# Fitting a nanobody to a LIM domain surface

How do you grip a surface of loops and short helices where oily side chains sit among charged and polar groups? Burying the oily parts is favorable, but every polar group stripped of water needs a new partner. That is the problem posed by this site on a LIM zinc-binding domain-containing protein from Tylenchina.

The target, possibly one domain of the full protein: MNFSSGPRRKICYLCKQPIDVMAPKVEIQRQTVHKECFRCCICDEHLLPGYCAMDDGLCQIDFLFNHFGPLWFCHKHMMLGSGEKLEMLKQKMRNAGVNIA

The starting binder, a nanobody: QVQLQESGGGLVQAGGSLRLSCTYSGQTSSIQVSGWFRQAPGKERETVATIFSSDGRTQYADAVKGRFTISRDNAKDTVYLEMNSLKPEDTAVYYCASVSLRGNRITKPNWGQGTQVTVSS

All structures here are computer models, and all binding outcomes are predictions drawn from them, with nothing measured. Residues are numbered sequentially along each chain, without an antibody numbering scheme. Each variant makes its replacements in the template, the best design so far. CDR1, CDR2 and CDR3 are the nanobody's binding loops.

## CDR2 and the neighboring loops

The starting design has no reliably modeled position on the target, so the contacts of its CDR2 residues Phe52 and Gln59 are unknown. Does F52I+Q59T render the binder less effective?

Result: Yes, it is predicted to bind less well. The variant cannot be placed reliably either, so contacts offer no explanation.

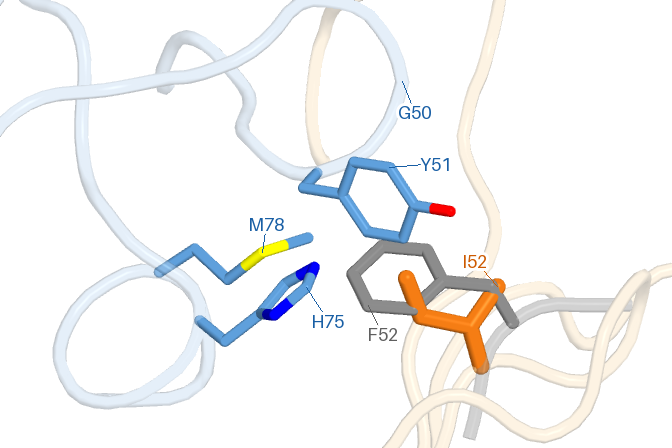
F52I near target Gly50, Tyr51, His75 and Met78, with the old side chain gray, the new one orange and target residues blue. These views use one predicted model apiece and draw its polar contacts as dashes; the description keeps to bonds found in a majority of the models.

Binder Thr50, also in CDR2, likewise has no known partner. What does T50V+F52I do to affinity?

Result: It lowers predicted affinity, and the binding position stays uncertain. Both variants so far remove the aromatic ring at binder position 52, but neither tests that loss alone.

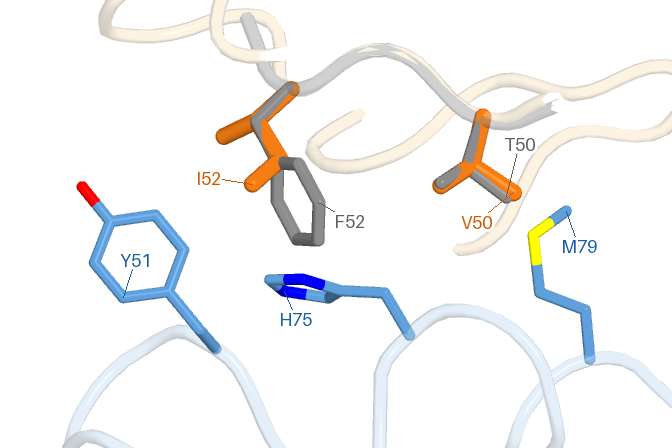
T50V+F52I near target Tyr51, His75 and Met79, with the old binder laid onto the new pose.

In CDR3, binder Ile106 has no established contacts. If I106L went in, would the complex be more or less stable?

Result: Less stable, by prediction. Leucine only moves a branch of the side chain, so shape may matter here, though no trustworthy structure shows how.

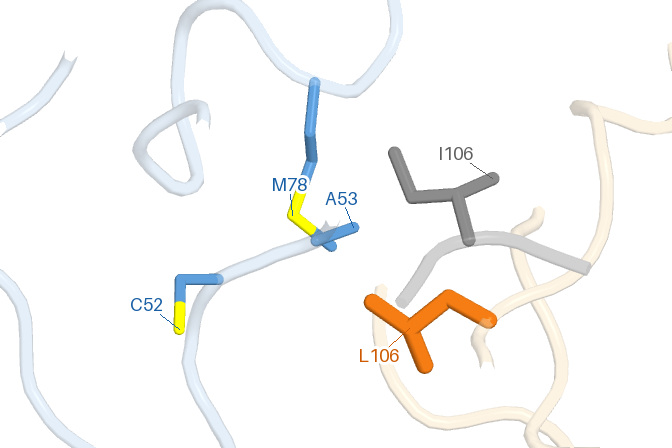
I106L near target Cys52, Ala53 and Met78, with the old binder laid onto the new pose.

The partners of binder Ser34 in CDR1 and Leu101 in CDR3 are also unknown. Does S34D+L101H make the binder stickier?

Result: No, it is predicted to be less sticky. The modeled complex is too uncertain to say why.

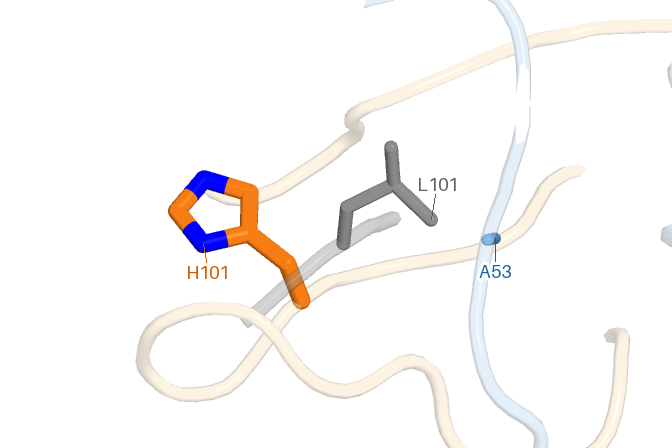
L101H beside target Ala53.

Binder Gly35 in CDR1 and Thr50 are small residues with no assigned contacts. Does G35F+T50Y make the binder less effective?

Result: Yes, computed binding is weaker. The added rings may be hard to accommodate, but this variant also lacks a dependable placement. The starting design remains the template.

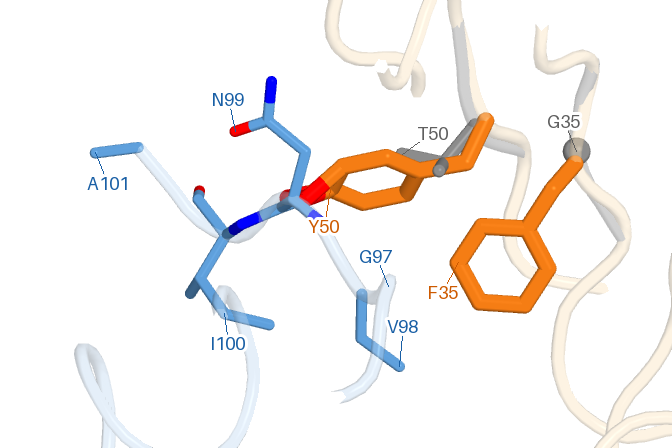
G35F+T50Y with target residues Gly97 to Ala101, the old binder laid onto the new pose.

Binder Phe52 and Ile106 still have no defined partners. What does F52Y+I106V do to affinity?

Result: It raises predicted affinity, and this variant becomes the template. The model now settles on an interface. Binder Tyr52 hydrogen-bonds to the backbone of target Tyr51 and rests against that residue and His75. Binder Val106 pairs backbone to backbone with target Met54 and Asp56 and touches Met78. The new hydroxyl may anchor CDR2 while the smaller valine lets CDR3 lie close, but their contributions cannot be separated.

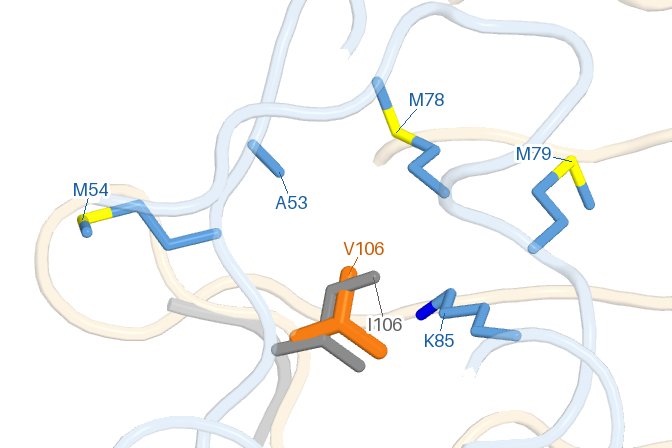
I106V among target Ala53, Met54, Met78, Met79 and Lys85.

## Around target His75, Met78 and Met79

Binder Ser34 only grazes target Met79, while Tyr52 engages target Tyr51 and His75. Would S34K+Y52I make the complex more or less stable?

Result: Far less stable in the prediction, with no reliable placement left. Isoleucine cannot supply tyrosine's hydrogen bond, and lysine may put a charge in a tight spot. Either could be responsible.

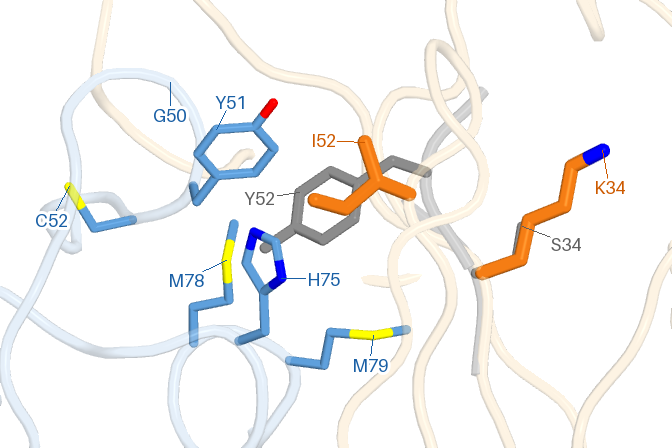
S34K+Y52I near target Tyr51, His75, Met78 and Met79.

In CDR3, binder Ala97 brushes target Met79, and Val106 lies along the target backbone and against Met78. Does A97D+V106L make the binder stickier?

Result: No, it is predicted to be far less sticky, and its position becomes uncertain. Leucine at 106 has already fared poorly alone, and aspartate may add the cost of burying a charge.

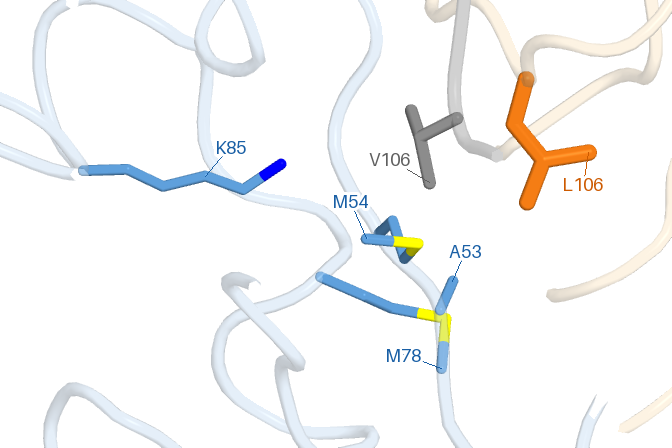
V106L near target Ala53, Met54, Met78 and Lys85, with the variant laid onto the template's pose.

Binder Thr50 hydrogen-bonds to target His75, while binder Arg105 in CDR3 forms a salt bridge with target Asp56 and touches Cys59. Does T50P+R105L render the binder less effective?

Result: Yes, predicted binding weakens, and the interface is no longer well defined. Neither new side chain can make those polar interactions, and proline may also distort the strand supporting CDR2.

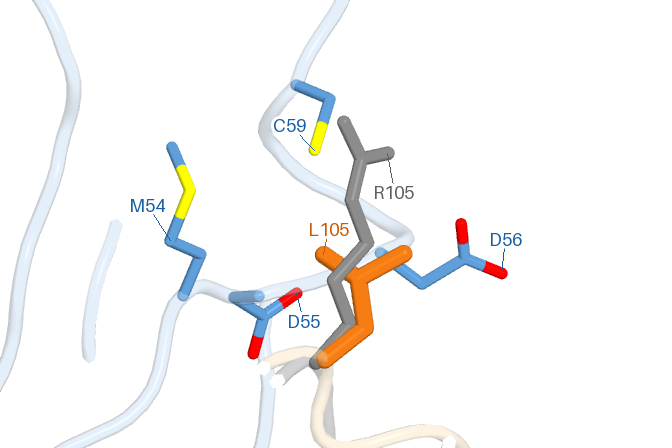
R105L near target Met54, Asp55, Asp56 and Cys59.

Binder Val33 in CDR1 sits against target Met79, and binder Ser54 in CDR2 has no lasting contact. What does V33L+S54K do to affinity?

Result: It raises computed affinity, giving a new template. Binder Leu33 reaches target His75 and Met78 as well as Met79. Binder Lys54 hydrogen-bonds to the backbone of target Gly50 and lies against Tyr51. Longer reach at one or both positions seems to outweigh the loss of binder Gln59's hydrogen bond to target His75 and binder Asn104's packing against target Gln29.

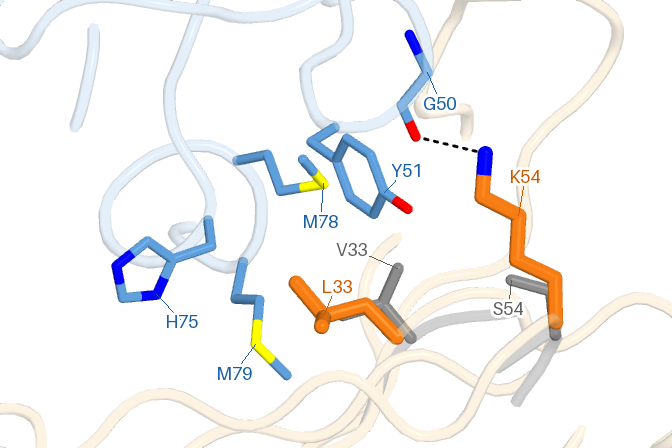
V33L+S54K with target Gly50, Tyr51, His75, Met78 and Met79.

Binder Leu33 and CDR3's Val99 both press against target Met78 and Met79, with Leu33 also meeting His75. Would L33Y+V99Y leave the complex more or less stable?

Result: Far less stable, by prediction, and the binder has no dependable position. The space around the methionines is probably too tight for one or both rings.

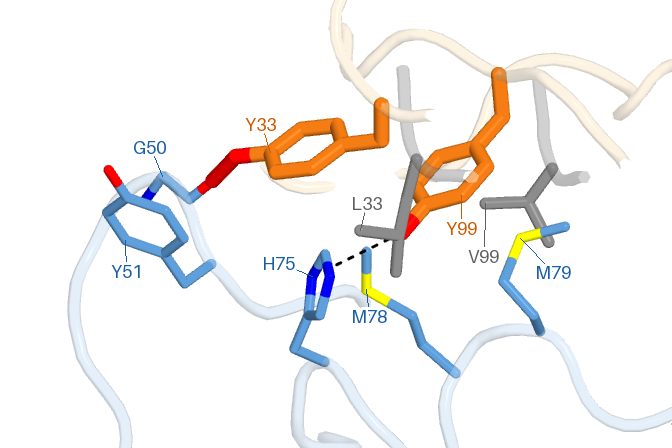
L33Y+V99Y near target Tyr51, His75, Met78 and Met79.

In CDR3, binder Ser98 skims target Met79, while binder Asn104 pairs with the backbone of target Met54 and touches Trp72. Does S98D+N104F make the binder stickier?

Result: No, it is predicted to be far less sticky. Binder Phe104 keeps the backbone pairing and meets target Ile28, Gln29 and Trp72, while Asp98 still hardly reaches the target.

Elsewhere the interface rearranges. New contacts include a salt bridge from binder Arg102 to target Asp56, but binder Leu33 and Thr50 release target His75, and binder Arg45 loses its salt bridge to target Glu84. That shift, or a poorly accommodated charge at 98, may outweigh the extra packing.

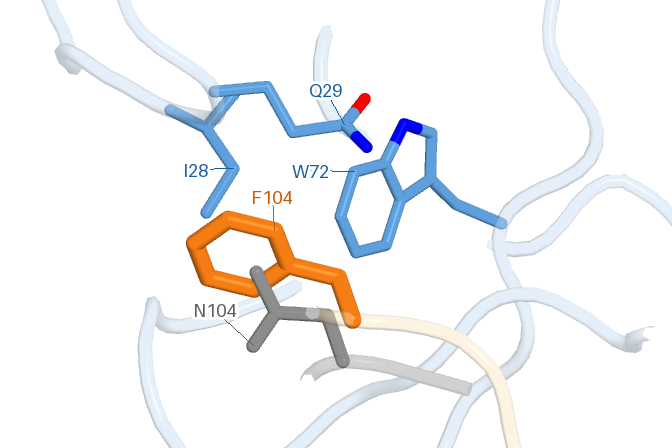
N104F beside target Ile28, Gln29 and Trp72.

## CDR1 and the target surface beneath it

Binder Ser34 makes only glancing contact with target Met79. Does S34M render the binder less effective?

Result: Yes, it is expected to bind less well. Met34 gains no real grip on target Met79, although binder Thr47 picks up a hydrogen bond to the backbone of target Lys76. These contacts do not explain the decline; a larger side chain may disturb the nanobody's own packing.

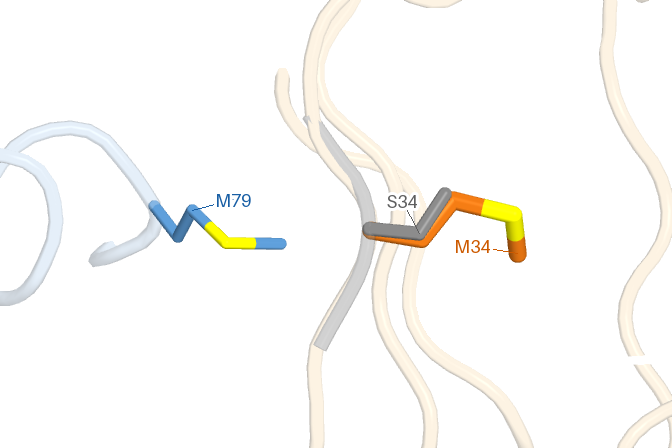
S34M beside target Met79.

Nearby, binder Gln32 has no consistent partner on the target. What does Q32Y do to affinity?

Result: It raises predicted affinity, and Q32Y joins the template. Tyr32 hydrogen-bonds to the backbone of target Gly50 and Cys52 and leans on Met78. A rigid ring with a polar tip plausibly suits a spot where exposed backbone borders a methionine.

Binder Asn104 also gains packing against target Gln29 and Met54, and binder Pro109 against target Gly81. In exchange, binder Tyr52 and Leu101 ease off target His75 and Ala53, and binder Trp111 loses its hydrogen bond to the target's Met79 backbone.

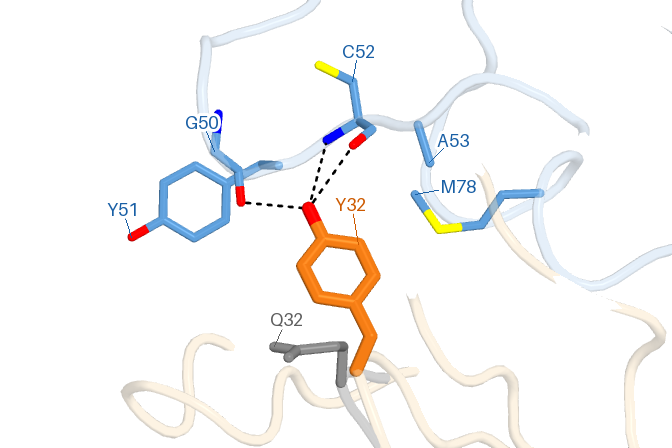
Q32Y with target Gly50, Tyr51, Cys52, Ala53 and Met78.

Binder Tyr32 now bridges the target's Gly50 loop and Met78, while Ser98 scarcely meets target Met79. If Y32N+S98Y went in, would the complex be more or less stable?

Result: Less stable in the model. Asn32 makes no lasting contact, and Tyr98 engages the target no more than serine does. Binder Tyr52 and Leu101 regain their earlier packing. The likeliest cause is that asparagine cannot span the gap, though Tyr98 may contribute.

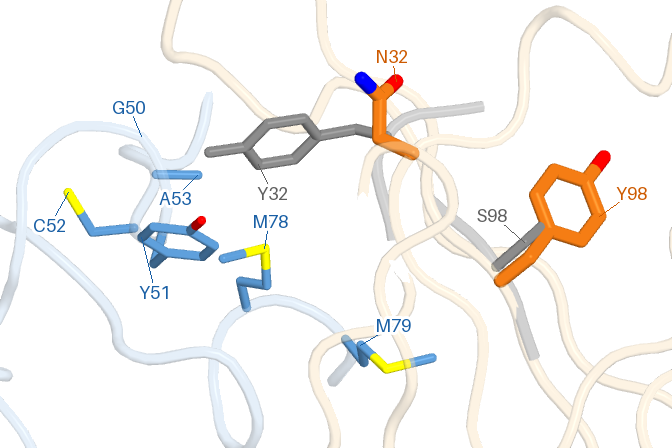
Y32N+S98Y near target Gly50, Cys52, Met78 and Met79.

## CDR3 and the base of CDR1

Binder Asn104 hydrogen-bonds to target Gln29 and the Met54 backbone, and nestles against both residues and Trp72. Binder Arg105 lies on target Met54, Asp56 and Cys59, with a salt bridge to Asp56. Does N104D+R105Y make the binder stickier?

Result: No, it is predicted to be about equally sticky, so the template stays. Asp104 keeps the hydrogen bonds and the Trp72 contact, and Tyr105 covers target Met54, Asp55 and Asp56. Binder Val106 trades its backbone bond with target Asp56 for contact with Asp55. New packing may offset the lost polar interactions.

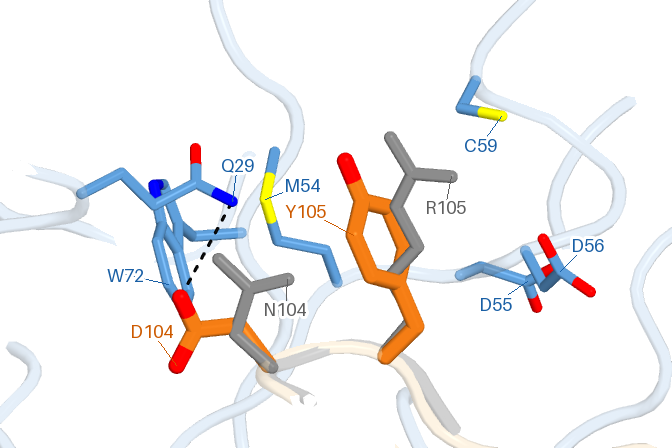
N104D+R105Y near target Gln29, Met54, Asp56 and Trp72.

Binder Leu101 just brushes target Ala53. Does L101E render the binder less effective?

Result: No, predicted binding is about the same, and the template is unchanged. Glu101 has no steady partner, and nearby contacts reshuffle. The position probably faces enough water to tolerate a charge.

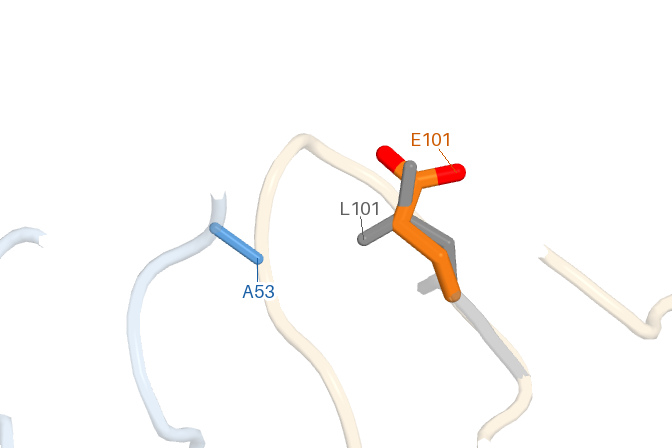
L101E beside target Ala53.

Binder Arg105 holds its salt bridge to target Asp56, while binder Thr107 has no regular contact. What does R105Y+T107G do to affinity?

Result: Nothing meaningful; computed affinity holds steady, and the template is kept. Tyr105 spreads over target Met54, Asp55, Asp56 and Cys59, and Gly107 finds no partner. Again, an aromatic ring appears able to stand in for the salt bridge.

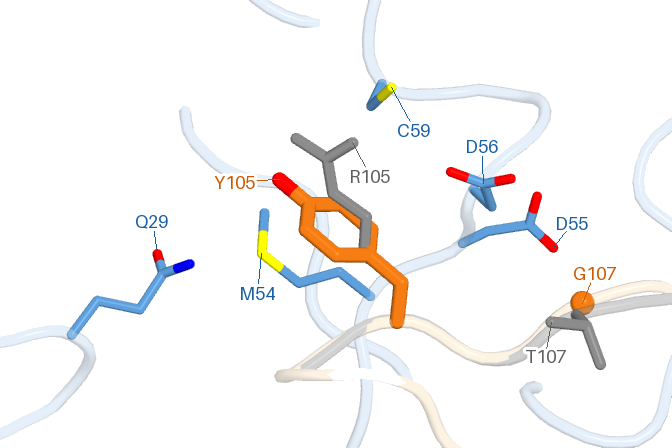
R105Y+T107G near target Gln29, Met54, Asp55, Asp56 and Cys59.

Binder Gly35, at the base of CDR1, lies at the fringe of target Met79. Would G35F make the complex more or less stable?

Result: Far less stable, by prediction, and the binder can no longer be placed with confidence. Glycine may leave room for the target's methionine or for the nanobody's own side chains, which would also fit the outcome of G35F+T50Y.

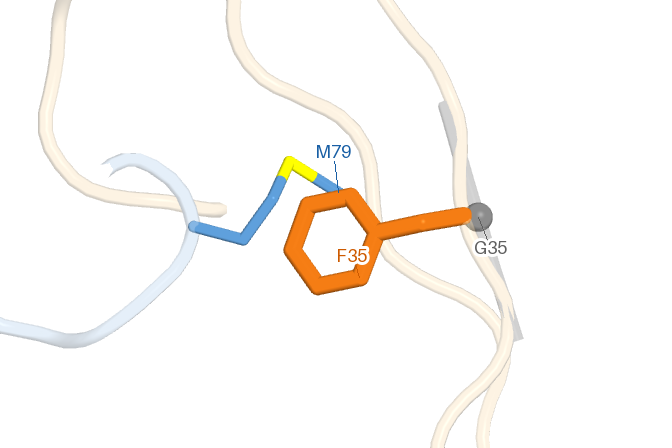
G35F beside target Met79, with the variant laid onto the template's pose.

## The whole interface

The best design carries Q32Y+V33L+F52Y+S54K+I106V. It is predicted to bind far better than the starting nanobody, through a confidently modeled interface.

Its sequence: QVQLQESGGGLVQAGGSLRLSCTYSGQTSSIYLSGWFRQAPGKERETVATIYSKDGRTQYADAVKGRFTISRDNAKDTVYLEMNSLKPEDTAVYYCASVSLRGNRVTKPNWGQGTQVTVSS

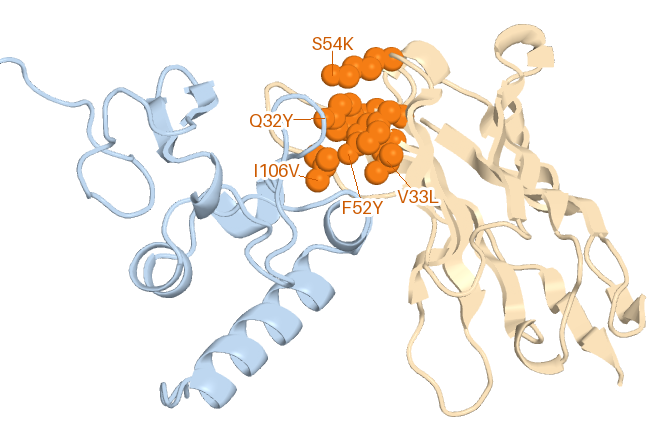
The final complex, with the target pale blue, the binder pale orange and side chains that differ from the start as orange spheres.

The predictions favor a snug hydrophobic cover for target Met78 and Met79, built from binder Leu33, Val99 and Val106 together with Phe37 and Pro109. Beside it, they favor side chains that both pack and hydrogen-bond to the target's backbone from Gly50 to Cys52: tyrosines at binder positions 32 and 52 and lysine at 54. Of the retained replacements, only Q32Y shows its benefit in isolation.

CDR3 adds backbone pairing, from binder Asn104 and Val106 to the target's Met54 to Asp56 stretch. Around the edge, binder Thr50 hydrogen-bonds to target His75, Arg45 pairs with target Glu84, and Arg102 and Arg105 pair with target Asp56. There is some latitude in the binder here: glutamate is tolerated at 101, as is tyrosine at 105 alongside Asp104 or Gly107.

The predictions argue against enlarging binder Ser34 or Gly35 and against leucine at 106. With less certainty, because the replacements come in pairs, they also disfavor isoleucine at 52, tyrosine at 33 or 99, aspartate at 97 or 98, and replacing Thr50. Overall, they favor small or medium side chains close to the methionines and longer, polar-tipped ones reaching for the exposed backbone next door.